# Side-chain recognition between a minibinder and ubiquitin-conjugating enzyme E2 2

Target, ubiquitin-conjugating enzyme E2 2: MSTSARRRLMRDFKRMQTDAPAGVSASPVSDNIMTWNAVILGPEDTPFEDGTFRLVIQFDEQYPNKPPGVKFISKMFHPNVYASGDLCLDILQNRWSPTYDVAAILTSIQSSLLNDPNNSSPANAEAAQLHKDNRQEYIRRVKETVEASWAL

Starting minibinder: SRRRRDDDDELEDLLELDDEDMERRIKRILQSGNGQLFLRLFEEFIGNPRGREVLRKVIREYRRENQ

In silico complex, binder last:
């Protein structure tokens, strides 16, 4: 039996199987199309470069009318990512559009969130402070998470 | 299911190959545009120290070549 959310997720699945954007990958967990694992490669020319960051995406039957929940599983050090792994990104909140799919979500995390940290109203005050006032230490802390992304 | 079986064949015995052959197979997977296959590759390799090292190297080289 298929719902509209599940039919849309099947289209998303096919796109990720045949035409995934560079540097992002995602697939449903075994036999549950409503929960996906994802990996994002850190954008080049940023402190996140060389990192492989894992996420979980949780959908419900209101997708695509409602954005999915998105959470980093990898340890992150980023102004807009909470210690819990939850992230602040406008397209997953007040700027969501039903036209966005899994590929668009992951591309936005890679190319907007990771590439352009926002110090206004931060989810991680320490990361935002260092990003603003001690860029060298910010980079060192981020590189620790890049290395951790390659550990178990 | 036929597509899934073909993907399983692509991943079969990769960690048993020597480094040069392993690198070539990983690069072929990256070039395919098959994000599902890459995710499975990543999940399989991340638990193996040699596999992690080779995968990390190939990803760096692949991204540099496609700039």
């Amino acid at each position: 039996m298929s719902t509209s959310a599940r039919r849309r997720l099947m289209r998303d699945f096919k796109r990720m199987q045949t035409d995934a954007p560079a540097g992002v990958s995602a697939s449903p967990v075994s036999d549950n199309i409503m929960t996906w694992n994802a990996v994002i490669l850190g954008p080049e020319d940023t402190p996140f470069e060389d990192g492989t960051f894992r996420l979980v995406i949780q959908f419900d039957e209101q997708y695509p009318n409602k954005p999915p929940g998105v959470k980093f599983i990898s340890k992150m050090f980023h102004p807009n990512v909470y210690a819990s792994g939850d992230l602040c990104l406008d397209i997953l909140q007040n700027r969501w559009s039903p036209t966005y799919d899994v590929a668009a979500i992951l591309t936005s995390i890679q190319s907007s969130l990771l590439n352009d940290p926002n110090n206004s109203s931060p989810a991680n005050a320490e990361a935002a402070q260092l990003h603003k006032d001690n860029r060298q230490e910010y980079i060192r802390r981020v590189k620790e998470t890049v290395e951790a992304s390659w550990a178990l | 299911s036929r597509r899934r079986r073909d993907d399983d064949d692509e991943l079969e015995d990769l960690l048993e190959l020597d480094d040069e052959d392993m690198e070539r197979r990983i690069k072929r997977i990256l070039q395919s545009g098959n994000g599902q296959l890459f995710l499975r590759l990543f999940e399989e390799f991340i638990g193996n120290p040699r596999g992690r090292e080779v995968l990390r190297k190939v990803i760096r080289e692949y991204r540099r070549e496609n700039q």

The site on the target ran from a helix bearing F13, M16 and Q17, across a sheet presenting S25, V39, L41 and T52, to W150 and the acidic residues E44, D50 and E147. The 67-residue binder laid its third helix across the sheet and its fourth beside W150 and the acidic patch.

All structures and binding outcomes described here were computed, not measured. Each design was made from, and compared with, the best one so far, called the baseline.

## R63K

The mutation R63K weakened predicted binding relative to the baseline. In the binder's fourth helix, R63 had rested against target L41, formed a salt bridge with target E44 and hydrogen-bonded to the backbone of target G42. Lysine kept only the backbone bond, suggesting that positive charge could not replace the reach and flat surface of arginine's guanidinium group.

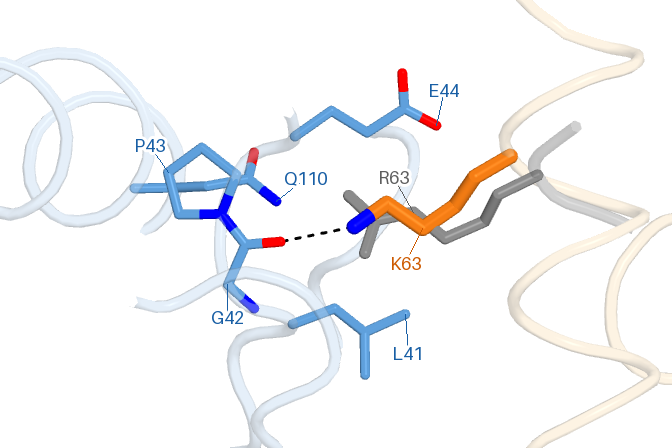
R63K near target L41, G42 and E44, with the old side chain gray, the new one orange and target residues blue. Only one of the repeated predictions is pictured each time, with dashes for its possible hydrogen bonds; only those that persist from model to model count as bonds in the text.

## R56E

In the model, R56E appeared to leave the binder far worse at binding the target. R56, also in the fourth helix, had lain against target W150 while pairing with target D50 and E147. The glutamate design could not be placed reliably, plausibly because attraction to those carboxylates had turned into repulsion.

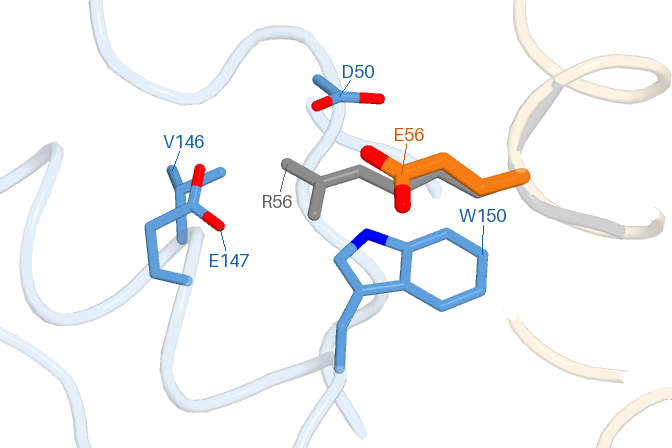
R56E, overlaid on the earlier pose, with target D50, E147 and W150.

## R56H

Predicted affinity after R56H stood far below that of the baseline, and again no dependable binding arrangement emerged. Histidine is shorter than arginine and mostly neutral. Avoiding a negative charge was apparently insufficient: the position seemed to need a long cation that could reach the target's acids.

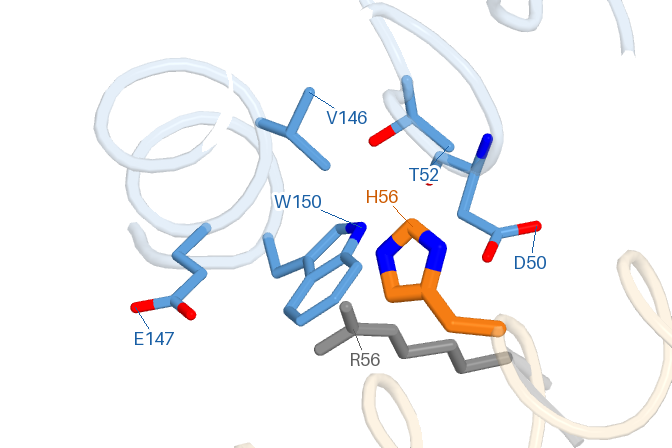
R56H beside target D50, E147 and W150.

## G35K

G35K lowered predicted binding. At the start of the third helix, the backbone of binder G35 had hydrogen-bonded to that of target M16. The lysine design adopted a different pose, with K35 against target L41 and paired with target E44 and D50. A long, charged side chain may have fitted the original location poorly and favored the acidic patch.

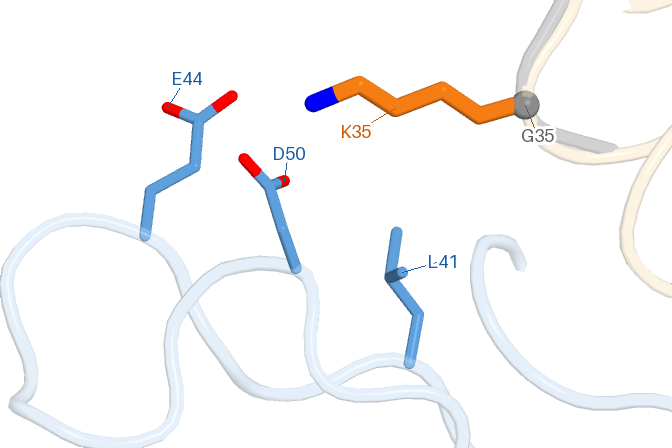
G35K with target L41, E44 and D50, the old binder overlaid on the new pose.

## F42M

F42M left the modelled binder much poorer at binding. The ring of F42, in the third helix, had covered target V39, T52, R54 and W150, whereas methionine met only T52. Binder L39 traded target N37 for S25, binder I46 lost target W150, and binder R56 lost its salt bridge to target D50. A flexible chain seemed a poor substitute for a flat ring.

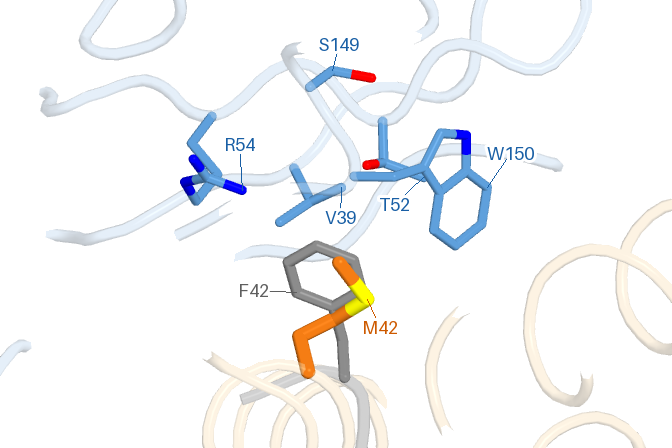
F42M among target V39, T52, R54 and W150.

## G35A

Computed affinity after G35A stood about level with the baseline. Alanine preserved the backbone bond to target M16, touched target M16 and S25, and added a backbone hydrogen bond to S25. There appeared to be room for a methyl group, but the new contacts brought no clear benefit, and glycine was retained.

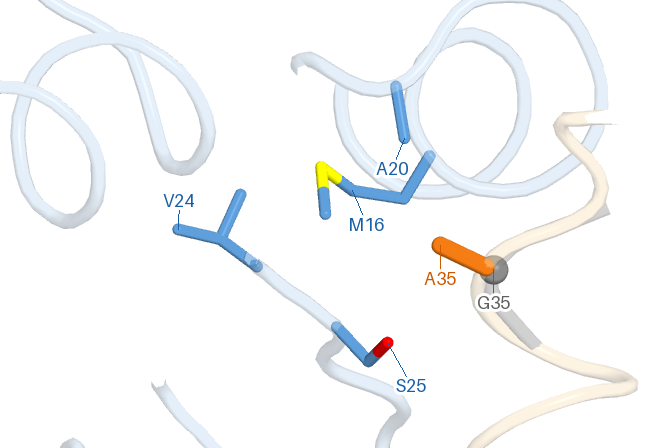
G35A beside target M16 and S25.

## R64N

R64N weakened predicted binding. At this position late in the fourth helix, both arginine and asparagine only grazed target E44, so direct contacts did not explain the result. The loss of positive charge near an acidic surface, or asparagine's lower helix propensity, may have contributed.

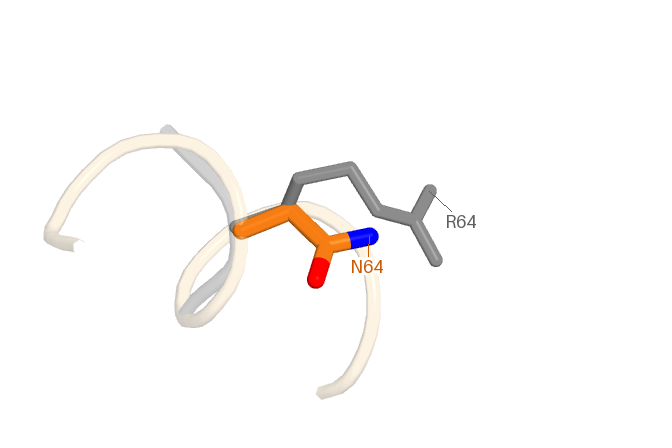
R64N, with no target residue near enough to be drawn.

## R60D

In the model, R60D appeared to make the binder far worse at binding. Binder R60 had formed a salt bridge from the fourth helix to target D50, and the aspartate design had no trustworthy pose. As at position 56, an acid facing D50 was probably repelled.

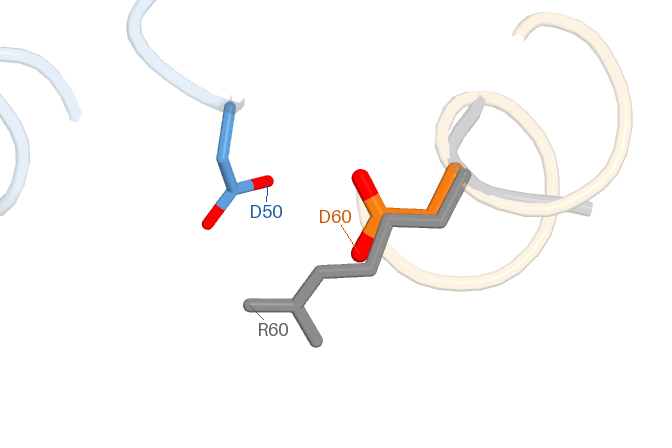
R60D, overlaid on the earlier pose, with target D50.

## F38L

Expected affinity after F38L fell below that of the baseline. Leucine lay against target S25, just as this third-helix phenylalanine had, leaving no lost contact to account for the decline. The larger ring may have filled the space better or supported the binder's own fold.

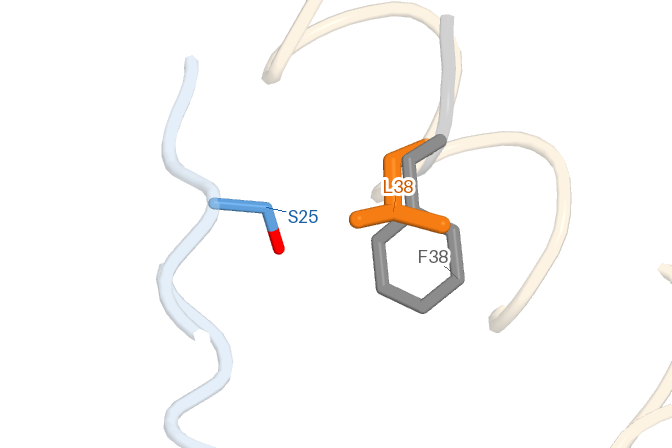
F38L beside target S25.

## F42H

F42H improved predicted binding and became the new baseline. Histidine maintained the packing against target V39, T52 and R54, gave up that against target W150, and added a hydrogen bond to T52. A flat ring with polar nitrogens probably suited this partly polar stretch of sheet better than a hydrocarbon ring did.

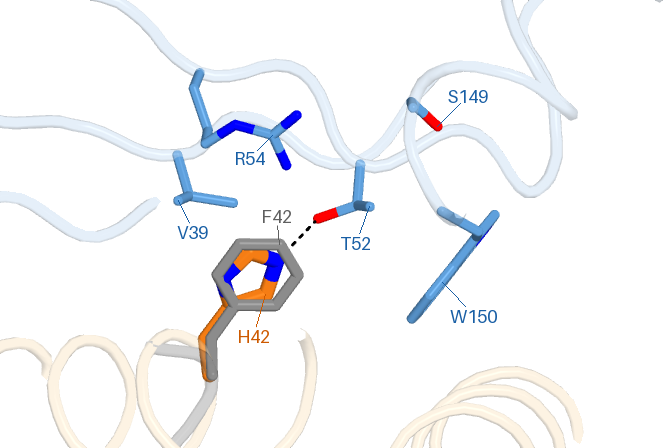
F42H among target V39, T52, R54 and W150.

## I46Y

On the F42H background, I46Y left the modelled binder worse at binding. Binder I46, late in the third helix, had touched target W150; tyrosine lay against target R54 and L152 instead. Binder F38 gained contact with target L41, and binder G47 a backbone bond to L152, but binder N34 lost target Q17 and binder Q36 lost its bond to target F13. Accommodating the bulky ring may have loosened the helix's opposite end.

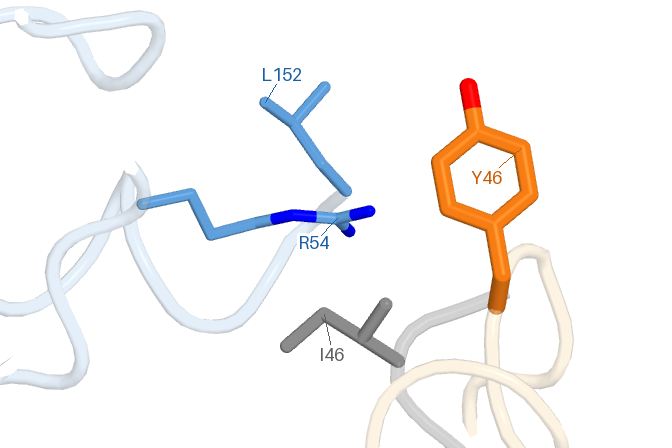
I46Y with target R54 and L152, the old binder overlaid on the new pose.

## I59K

Predicted affinity after I59K stood far below the baseline. Binder I59, in the fourth helix, had made a hydrophobic contact with target L41. Lysine instead paired with target D50 in a different pose. The new salt bridge apparently could not repay the loss of nonpolar packing and of the original arrangement.

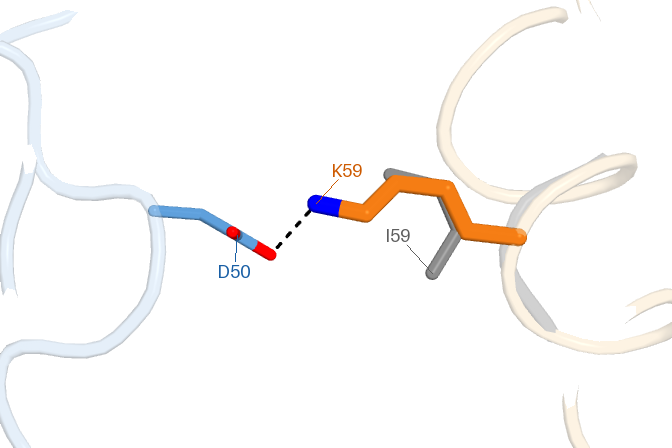
I59K with target D50, the old binder overlaid on the new pose.

## L55I

L55I sharply weakened predicted binding. Binder L55 had rested against target W150, and its isomer yielded no reliable complex. Since hydrophobicity hardly changed, shape was the likelier cause: isoleucine branches closer to the backbone and may have fitted poorly between the fourth helix and the indole ring.

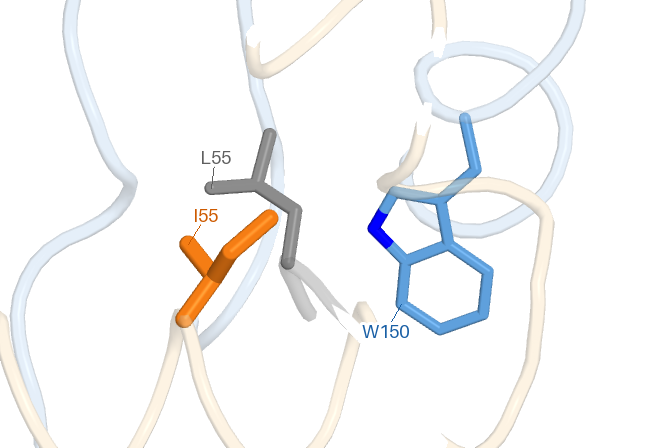
L55I beside target W150.

## H42V

In the model, H42V appeared to leave the binder much worse at binding. Valine still touched target T52 but lost the hydrogen bond to it, along with the packing on target V39 and R54. Binder N34, G35 and Q36 also lost interactions with target Q17, M16 and F13, respectively. Together with F42M, this pointed to a need for a ring at position 42.

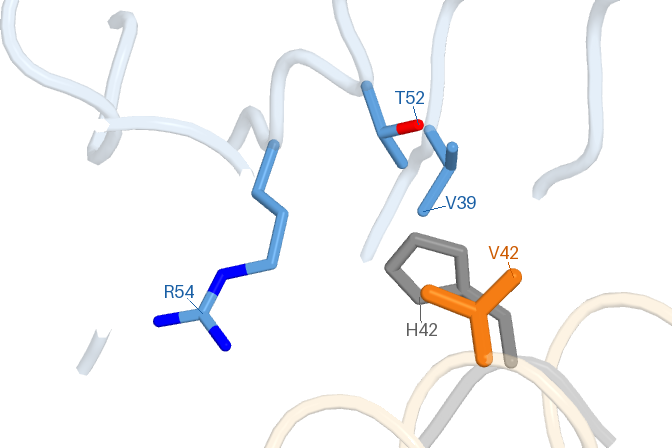
H42V among target V39, T52 and R54.

## F38N

Computed affinity after F38N dropped far below the baseline, and the binder's placement became uncertain. F38 only brushed target S25 in this baseline, too little to explain so large an effect. The decline with leucine and the steeper one with asparagine suggested that hydrophobic bulk mattered here, perhaps for holding the binder in shape.

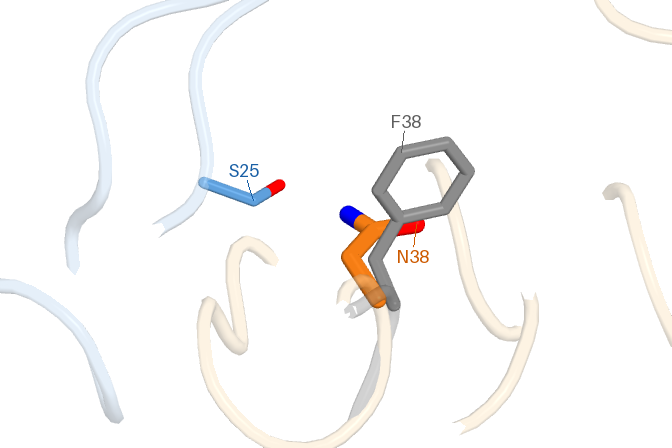
F38N, overlaid on the earlier pose, with target S25.

## I46M

I46M strengthened predicted binding and was carried forward with F42H. Methionine preserved the contact with target W150, while binder R52 gained one with target L152. An unbranched, flexible chain may have settled against the tryptophan more easily than isoleucine, without the rearrangement seen with tyrosine.

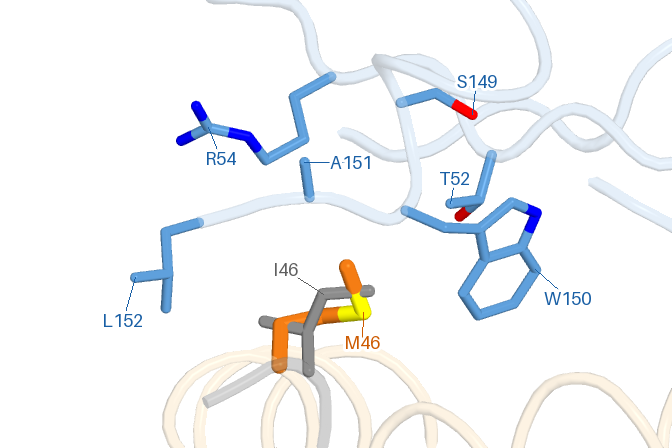
I46M near target R54, W150 and L152.

## L39V

L39V left the modelled binder better at binding and joined F42H/I46M in the baseline. In the third helix, leucine had spanned target A26, S27, N37, A38 and V39; valine sat over target S25, A26 and S27. Binder F38 now pressed against target S25, and binder E43 hydrogen-bonded to target N37. The smaller side chain may have let the helix seat more snugly on the sheet.

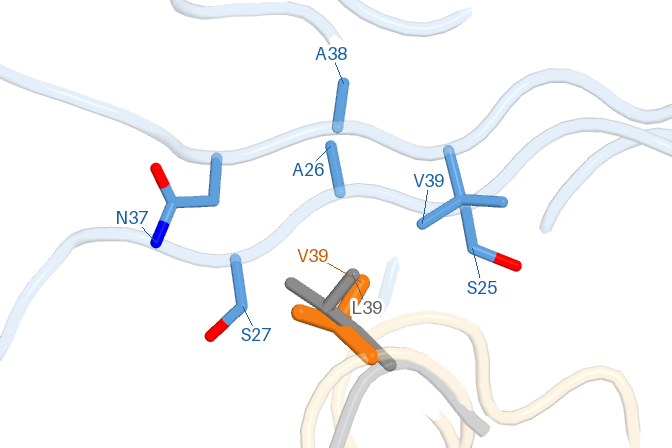
Binder L39V with target S25, A26, S27, N37 and V39.

## E43R

Expected affinity after E43R stood far below that of the baseline. The third-helix glutamate's hydrogen bond to target N37 gave way to an arginine close to target R54, and the pose shifted. Binder F38 and R52 gained packing against target L41 and W150, respectively, but binder R3 lost target Q17 and binder G33 lost its backbone bonds to target D19 and A20. Repulsion between the arginines was a plausible cause.

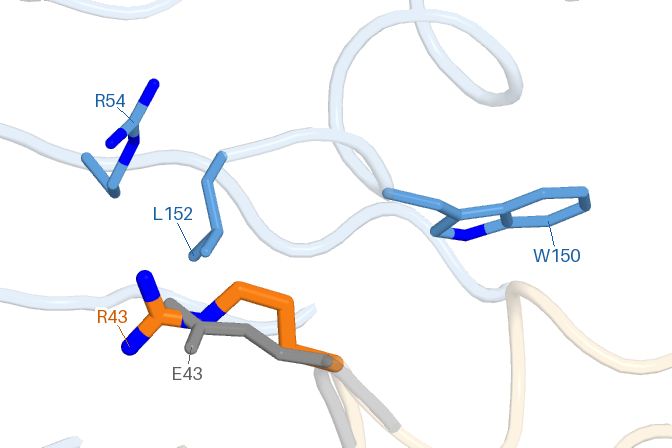
E43R with target R54, W150 and L152, the old binder overlaid on the new pose.

## E43Q

E43Q left predicted binding essentially unchanged, and glutamate was retained. Glutamine only skimmed target N37, while binder F38 gained contact with target V39. Neither the negative charge nor the hydrogen bond seemed essential, which suggested that arginine's penalty had come from its own charge or size.

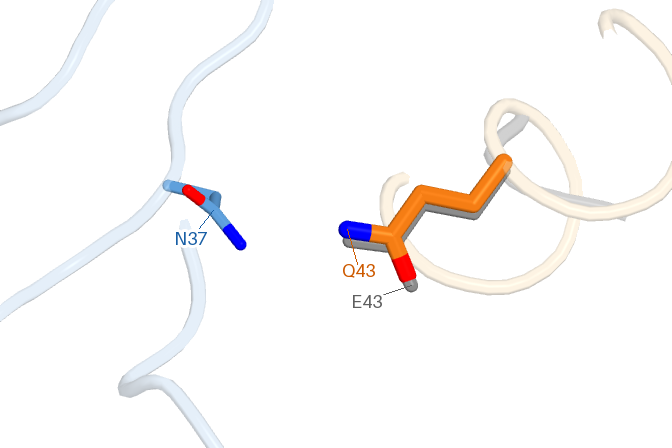
E43Q beside target N37.

## The resulting design and the target's preferences

The best design carried L39V/F42H/I46M and was predicted, with a confidently modelled interface, to bind far better than the starting minibinder.

Final sequence: SRRRRDDDDELEDLLELDDEDMERRIKRILQSGNGQLFVRLHEEFMGNPRGREVLRKVIREYRRENQ

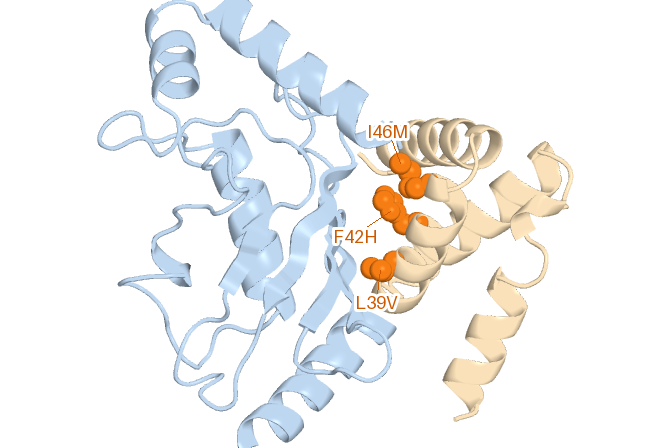
The final complex, with the target pale blue, the binder pale orange and the side chains of L39V/F42H/I46M as orange spheres.

On the binder's fourth helix, the predictions favored arginines facing the acidic patch: R56 toward target D50 and E147, R60 toward target D50, and R63 toward target E44, with R64 also worth keeping. Beside them, they favored well-fitted hydrophobic residues, with binder L55 on target W150 and binder I59 on target L41.

On the third helix, they favored glycine or alanine at 35 for the backbone bond to target M16, phenylalanine at 38, a compact valine at 39, a histidine ring at 42 bonding to target T52, and a pliable methionine at 46 against target W150. Position 43 accepted glutamate or glutamine.

The predictions argued against acids at binder positions 56 and 60, shorter substitutes for the arginines, and positive charges at 35, 43 or 59, even where a new salt bridge formed. They also disfavored removing the rings at 38 and 42, placing tyrosine at 46, or branching the side chain near the backbone at 55.